# Reading mutations in a minibinder for a sugar acetyltransferase

The starting design is a 65-residue minibinder with three helices, and the modelling cannot settle how it sits on its target, a NeuD/PglB/VioB family sugar acetyltransferase from Bacteroidales (possibly just one domain of it). All structures and binding effects here are computed rather than measured.

Target: MRNLIVFGAGDLGKFIVYNIEMFDSEYNLLGFIDEDISKVGKEFCGLPIFDIDYLQSNTTDELCIVIAISSPVAKEAVAEKLKPYGVEYPNFISPNTWLSKGVKIGHGVLIYPNSLVDFETEIGDFVTINAGCSVGHNVIIGQFSTLAPGVNLAGFTQIEEKANLGIGCCSIQKIKIGSCSTIGGQAMLTKDVESRRTVAGVPAKIIK

Starting design: GALTEEEFLELEQRLVDLFKAGKMEEFKEVYIQMMGYPIDSKSEAFAVAKELVDDEELEEVEAAQ

Folding the sequences together gives this model.
Amino acid sequence: MRNLIVFGAGDLGKFIVYNIEMFDSEYNLLGFIDEDISKVGKEFCGLPIFDIDYLQSNTTDELCIVIAISSPVAKEAVAEKLKPYGVEYPNFISPNTWLSKGVKIGHGVLIYPNSLVDFETEIGDFVTINAGCSVGHNVIIGQFSTLAPGVNLAGFTQIEEKANLGIGCCSIQKIKIGSCSTIGGQAMLTKDVESRRTVAGVPAKIIK
Amino acid sequence: GALTEEEFLELEQRLVDLFKAGKMEEFKEVYIQMMGYPIDSKSEAFAVAKELVDDEELEEVEAAQ
């Protein structure tokens, strides 16, 4: 059994803990780490909450951490803070996920139930795919990006790093979604989105 | 239904206003309306909020702390 700490004592962390037996690997759940000091020393889901300093005294060669935080910029910030401790980042892929032939998946990836990832798609490190997403074939999803529930990406869509795709948004084929962009809920992407832009609406338009 | 461009801008401006007022629990509620997923911690909300303001605005918020 591998030791696991959940970074984030919130809804995503609770999802992981409540459903831990649904994943393929057996874990020894040690507890949570949270940056909110008002939570440290309390319990959540029957487990202790530590601050990050716990890792200075308790890191082992086989410690696993799941970053149970969804926003792209926050995930990256947490991963940077954890880097000195040399921890492992296993994937948490719900068993009710369709992964077609040739899919490549990095580490620290979270995939919620009822998502499809079609052939030859590449999923970068620390990507979060919420429930009910349809990811077409030959898609590239850059590291730290987050797909909210019900996102639908047509084939050959390219998503650069740290993109934040809102609930139910969709793309036509061959759309490039630039790094650090924000896609509003239910937006319909018919054109590329430049890096660091926010788009919304049907059809999607740049709003800043 | 789908958020219009105008509705999304109004919610984003509300996020900025809530951040400037230090009302981070309300910030989290508005974020869910925009993106459809929660942000669970004060530090996560702050990291997101810093991306919504320019450097001058951020300095104003930090100075008011």

Each mutant is made from, and compared with, the best design so far, called the parent. Mutations always refer to the binder.

## 1. M35H

Is M35H worth synthesizing for tighter binding? Probably not; predicted binding looks about the same. A flexible, greasy side chain in helix 2 becomes a polar ring, but neither version docks reliably, so there are no contacts to compare. The starting design remains the parent.

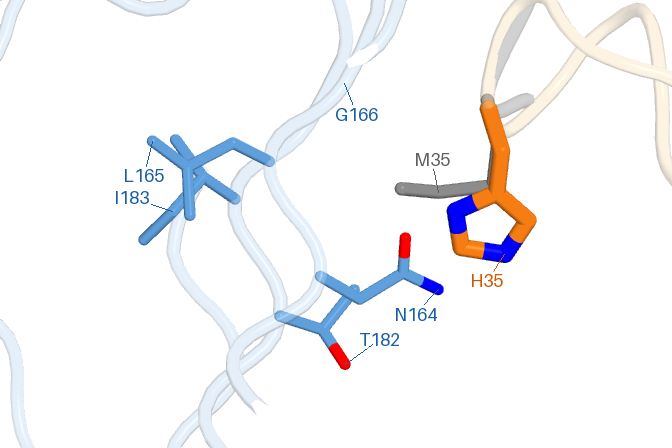
M35H near target N164, L165, G166 and T182, with the old side chain gray, the new one orange and the target's residues blue. Dashes in these pictures mark polar contacts in a single prediction; only those that persist from model to model count as bonds in the text.

## 2. F8K/L52F

How does binding shift, if at all, with F8K/L52F? It is predicted to shift downward. Helix 1 trades an aromatic ring for a charge, and helix 3 gains bulk. With neither design settled on the target, contacts cannot explain the drop, and the pair is dropped.

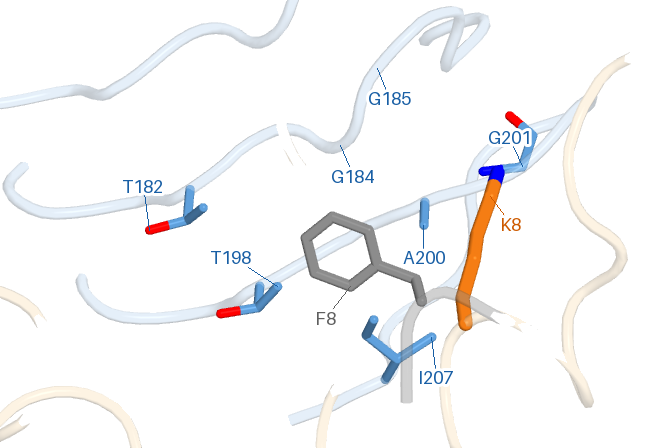
F8K near target T182, T198, A200 and I207.

## 3. A47E

Does A47E increase binding, decrease it or leave it unchanged? The prediction is a large increase. The binder now takes a definite position, with E47 in helix 3 lying against target V73, A74 and A77. Glutamate's longer carbon stem may reach this nonpolar patch better than alanine while leaving its charge in water. This mutant becomes the parent.

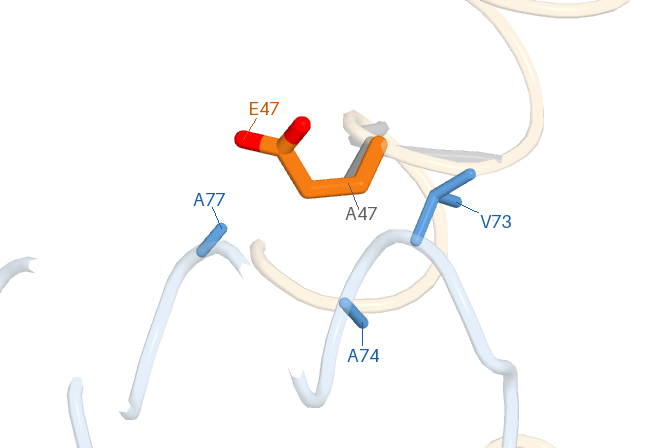
A47E with target V73, A74 and A77.

## 4. F8L/L9E

Would F8L/L9E lose grip on the target? Yes, its predicted grip loosens sharply. In the parent's helix 1, F8 rests on target T182, G184, T198 and I207, and L9 also meets I207. The mutant has no dependable placement. A smaller side chain and a new charge arrive together at a largely nonpolar contact, so this mutant alone cannot separate their effects.

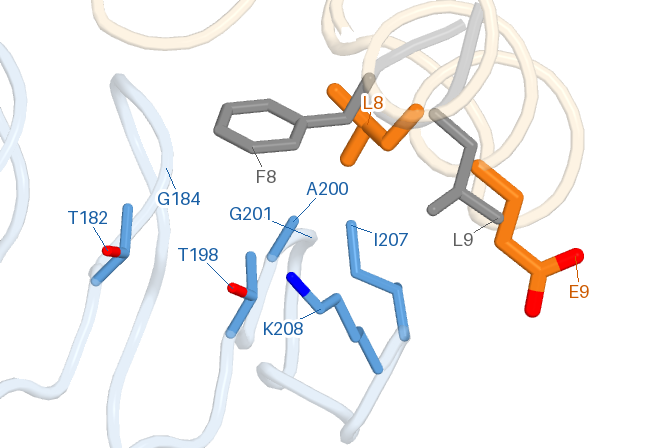
F8L/L9E near target T182, T198, I207 and K208.

## 5. M34T/M35Y

Is M34T/M35Y worth making? No, it is predicted to bind worse. In helix 2, M34 only grazes target G185, and T34 makes no lasting contact. Y35 keeps M35's backbone hydrogen bond to target I167 and its contact with T182, but no longer rests on N164.

Elsewhere, binder L9 gains target K208 and binder Y37 settles against target N164. However, binder K28 and P38 lose target D11, and binder Y31 loses its hydrogen bond to N164. These losses may outweigh the gains, though neither mutation can be singled out.

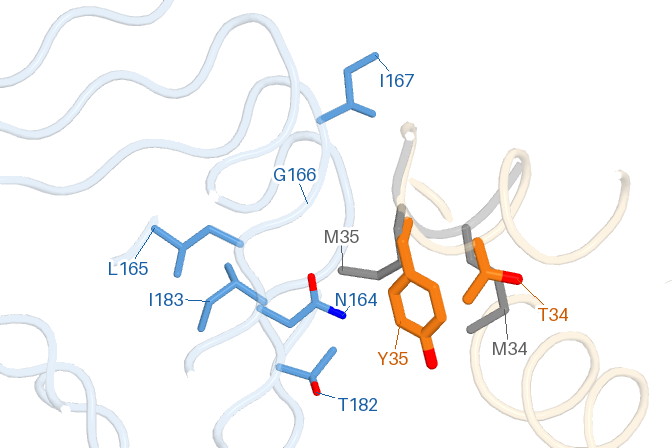
M34T/M35Y near target N164, I167 and T182.

## 6. E44A

Which way does E44A move binding? Steeply downward, by prediction. E44 in helix 3 nestles against target I69, S71 and A74, hydrogen-bonding to the backbone of S70 and S71 and to the S71 side chain. Alanine cannot make those side-chain bonds, and the binder's position becomes uncertain, suggesting that the carboxylate anchors it to this loop.

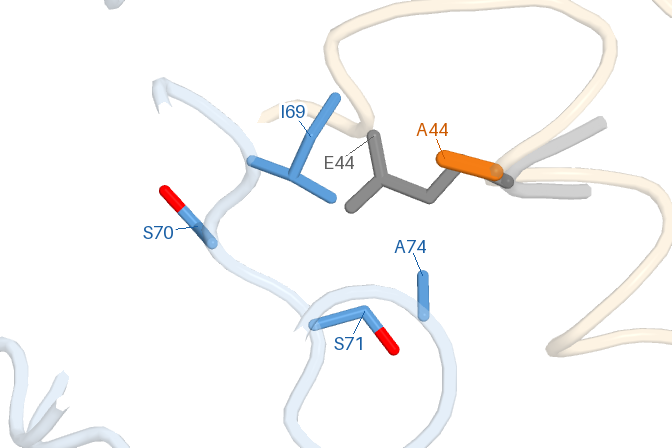
E44A with target I69, S70, S71 and A74.

## 7. M35A

How would you classify the effect of M35A on binding? As a large predicted decrease. M35 lies against target N164 and T182 while its backbone bonds to I167. Alanine has the same backbone, yet the mutant finds no settled position. The long side chain's packing probably helps hold that bond in place.

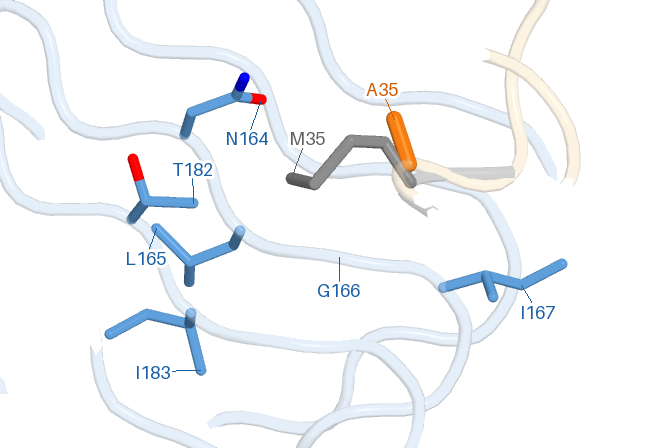
M35A near target N164, I167 and T182.

## 8. M34Y

Would M34Y weaken the binder's hold? No, its hold is expected to tighten. Where M34 grazes target G185, Y34 brushes T182. Neighbouring binder M35 gains target L165, while binder P38 loses its packing against target D11. Tyrosine itself touches so little that the benefit may be indirect, perhaps through seating M35. This mutant becomes the parent.

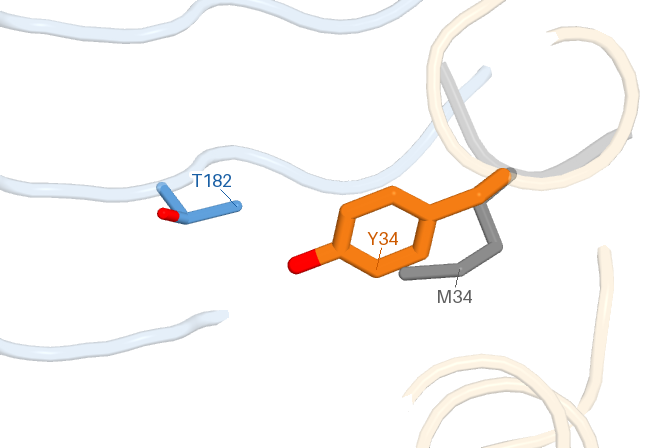
M34Y with target T182.

## 9. K28N

If the goal is tighter binding, is K28N worth synthesizing? No, the model has it binding worse. K28 in helix 2 forms a salt bridge with target D11, whereas the shorter, neutral asparagine has no regular partner on the target. Binder E12 picks up target K208, apparently too little to replace the charge pair.

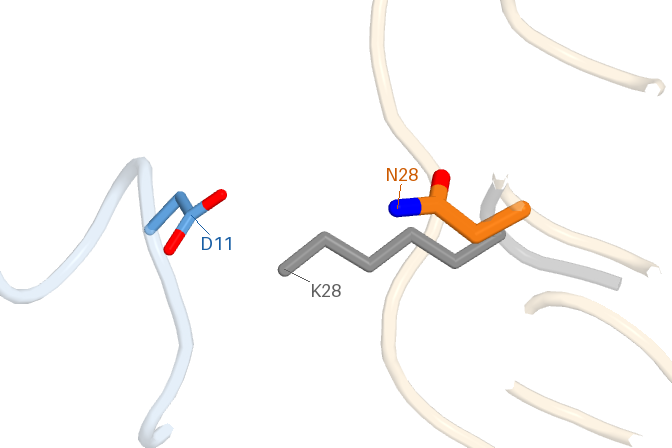
K28N with target D11.

## 10. Y34Q

Does binding shift with Y34Q? Yes, the computed shift is far downward. Glutamine grazes target G185 instead of T182. Binder M35 loses target L165, binder F8 loses T182, and binder K28 loses its bridge to D11. New contacts from binder E12 and Y37, to target K208 and N164, do not compensate. Tyrosine may be helping to position the surrounding interface.

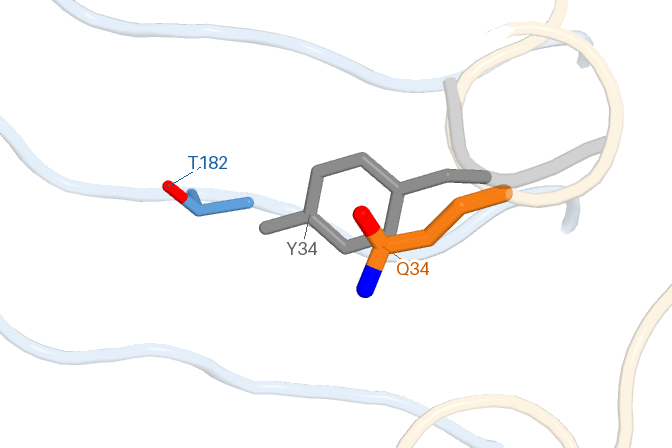
Y34Q with target T182.

## 11. A2M/E5K

Is binding increased, decreased or unchanged by A2M/E5K? Decreased, according to the prediction. M2 in the opening loop meets target Q186, just as alanine does. K5 in helix 1 keeps E5's contact with target I207 and adds A200, while binder F8 and E12 gain target A200 and K208. Yet binder K28's salt bridge to target D11 disappears, which may matter more. Neither mutation is tested alone.

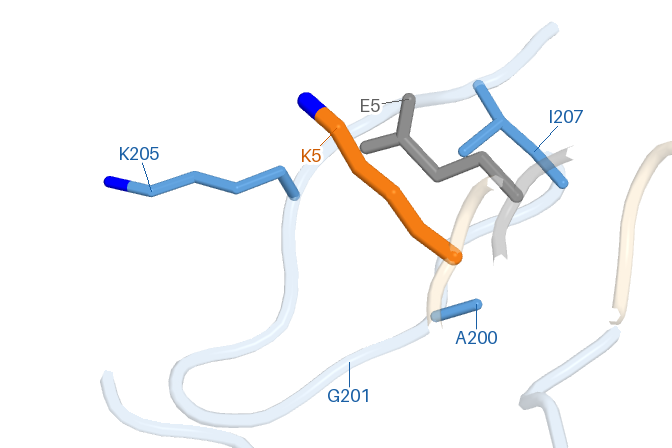
E5K near target A200, K205 and I207.

## 12. I39T

Would I39T cost the binder its grip? Yes, the modelled grip loosens greatly. I39, in the loop between helices 2 and 3, only skims target S71, and threonine makes no lasting contact. Binder F8 trades target T182 for A200, and binder E12 gains K208. These small changes do not explain so large a drop; isoleucine may support the loop's shape.

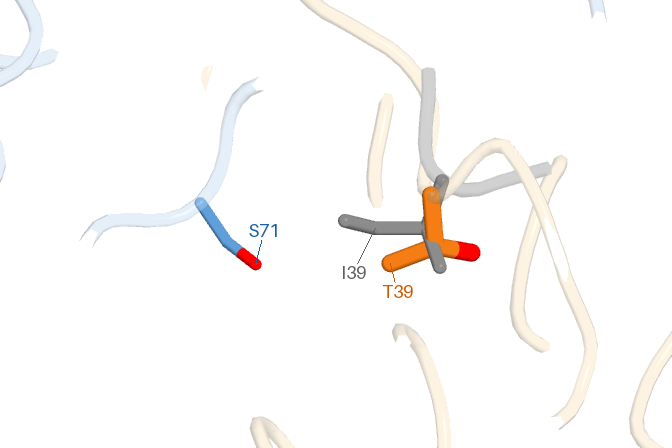
I39T with target S71.

## 13. M35A/P38I

Does M35A/P38I merit synthesis as a tighter binder? No, it is predicted to bind far worse. In this parent, M35 covers target N164, L165, G166 and T182, while loop residue P38 lightly touches D11 and S70. The mutant cannot be placed reliably. M35A alone does the same to an earlier parent, so P38I offers no rescue and its own effect is unknown.

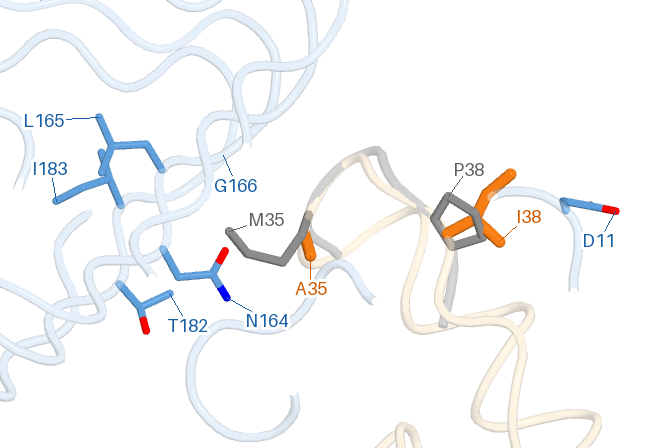
M35A/P38I near target D11, N164, L165 and T182.

## 14. Y34H

What does Y34H do to binding? It shifts it downward in the prediction. Histidine brushes target G185 rather than T182, and binder M35 again loses target L165. A smaller polar ring seems unable to supply the indirect support that tyrosine gives.

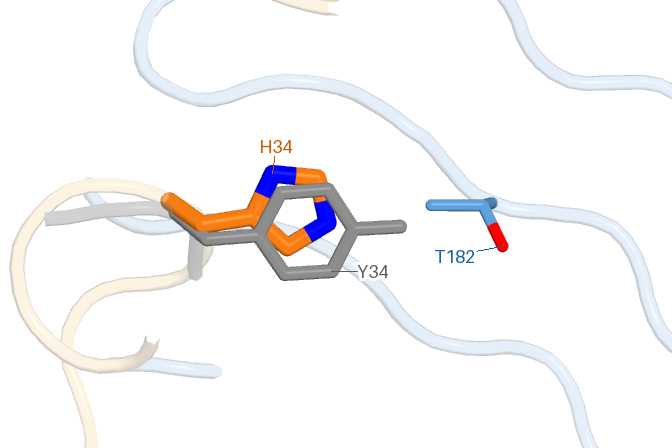
Y34H with target T182.

## 15. F8L

Which describes binding with F8L alone: increased, decreased or unchanged? Increased, as modelled. Leucine keeps target T198 and I207 but gives up T182 and G184. Binder A2 now meets target G201, and binder L3 forms a backbone hydrogen bond with target G185, so the smaller side chain may let the chain's start settle closer. This points to L9E as the problem in mutant 4, although the parents differ. F8L is carried forward.

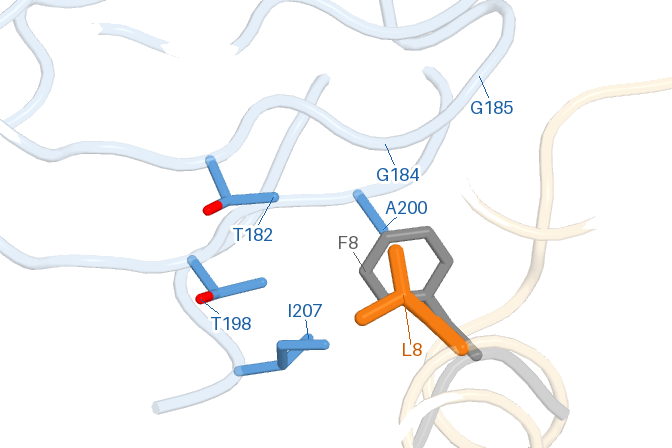
F8L near target T182, G185, T198 and I207.

## 16. Y37F/S41G

Would Y37F/S41G hold the target less firmly? Yes, much less firmly in the model. Loop residue Y37 lies against target S70, S71, T146 and A148 and hydrogen-bonds to N164, while S41 has no consistent target contact. The mutant's placement is uncertain. Phenylalanine lacks tyrosine's bonding hydroxyl and glycine may loosen the loop, so either could be responsible.

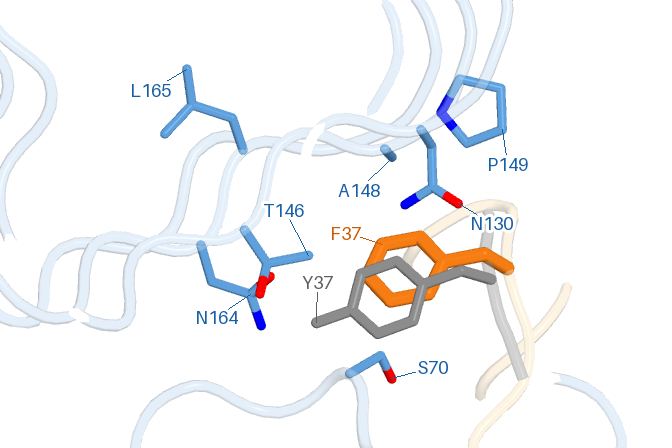
Y37F near target S70, T146, A148 and N164.

## 17. D40N/E51D

Is D40N/E51D worth synthesizing for a tighter hold? Yes, likely so, since predicted binding improves. Loop residue D40 touches target G10 and D11 and bonds to the D11 backbone, but puts two negative charges close together. Neutral N40 removes that repulsion and hydrogen-bonds to target S70 and the backbone of D11 and L12.

In helix 3, D51 meets target V73 as E51 does, and binder K42 gains target D36. The chemistry suggests D40N matters more, but no mutant isolates it. Both mutations are carried forward.

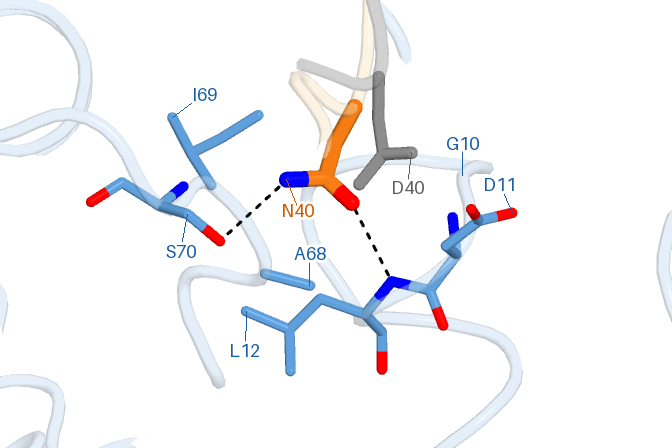
D40N with target G10, D11, L12 and S70.

## 18. Y34F

How, if at all, does Y34F shift binding? It is predicted to fall steeply. Removing just the hydroxyl leaves the binder without a reliable position, although Y34 only brushes target T182. The contacts do not explain this. Together with Y34Q and Y34H, it suggests that both the large ring and its hydroxyl matter.

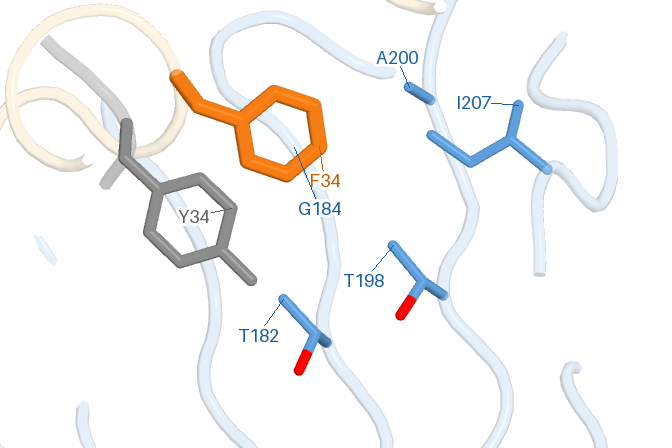
Y34F near target T182, G184 and T198.

## What this target wants

The best design is mutant 17, which carries F8L/M34Y/D40N/A47E/E51D. It has a confidently modelled interface and is predicted to bind far better than the start.

Final design: GALTEEELLELEQRLVDLFKAGKMEEFKEVYIQYMGYPINSKSEAFEVAKDLVDDEELEEVEAAQ

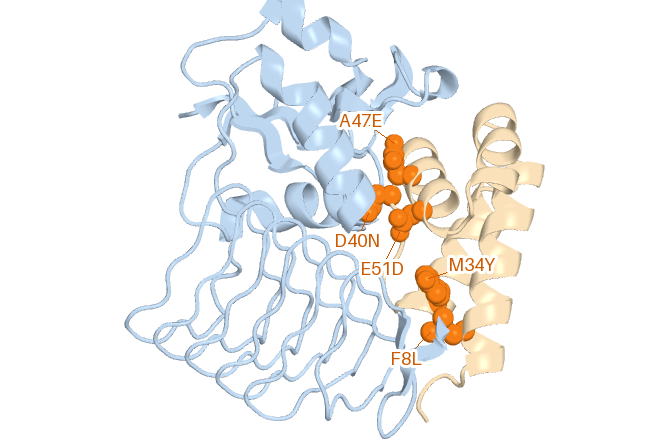
The final complex, with the target pale blue, the binder pale orange and the side chains that differ from the start as orange spheres.

The predictions favor glutamate at binder position 44 to hydrogen-bond with target S70 and S71, and at 47 to reach A74 and A77. They favor methionine at 35 against target N164 through G166 and T182, and lysine at 28 opposite target D11. On less direct evidence, they favor tyrosine at 37 bonding to target N164, neutral asparagine at 40 beside D11, and a nonpolar residue at 9 against I207.

Away from these main contacts, the predictions prefer leucine to phenylalanine at 8, and favor tyrosine at 34 and isoleucine at 39 even though both hardly touch the target. They argue against trimming positions 35 or 44 to alanine, breaking the salt bridge to target D11 and, more tentatively, placing an acid beside D11 or at binder position 9.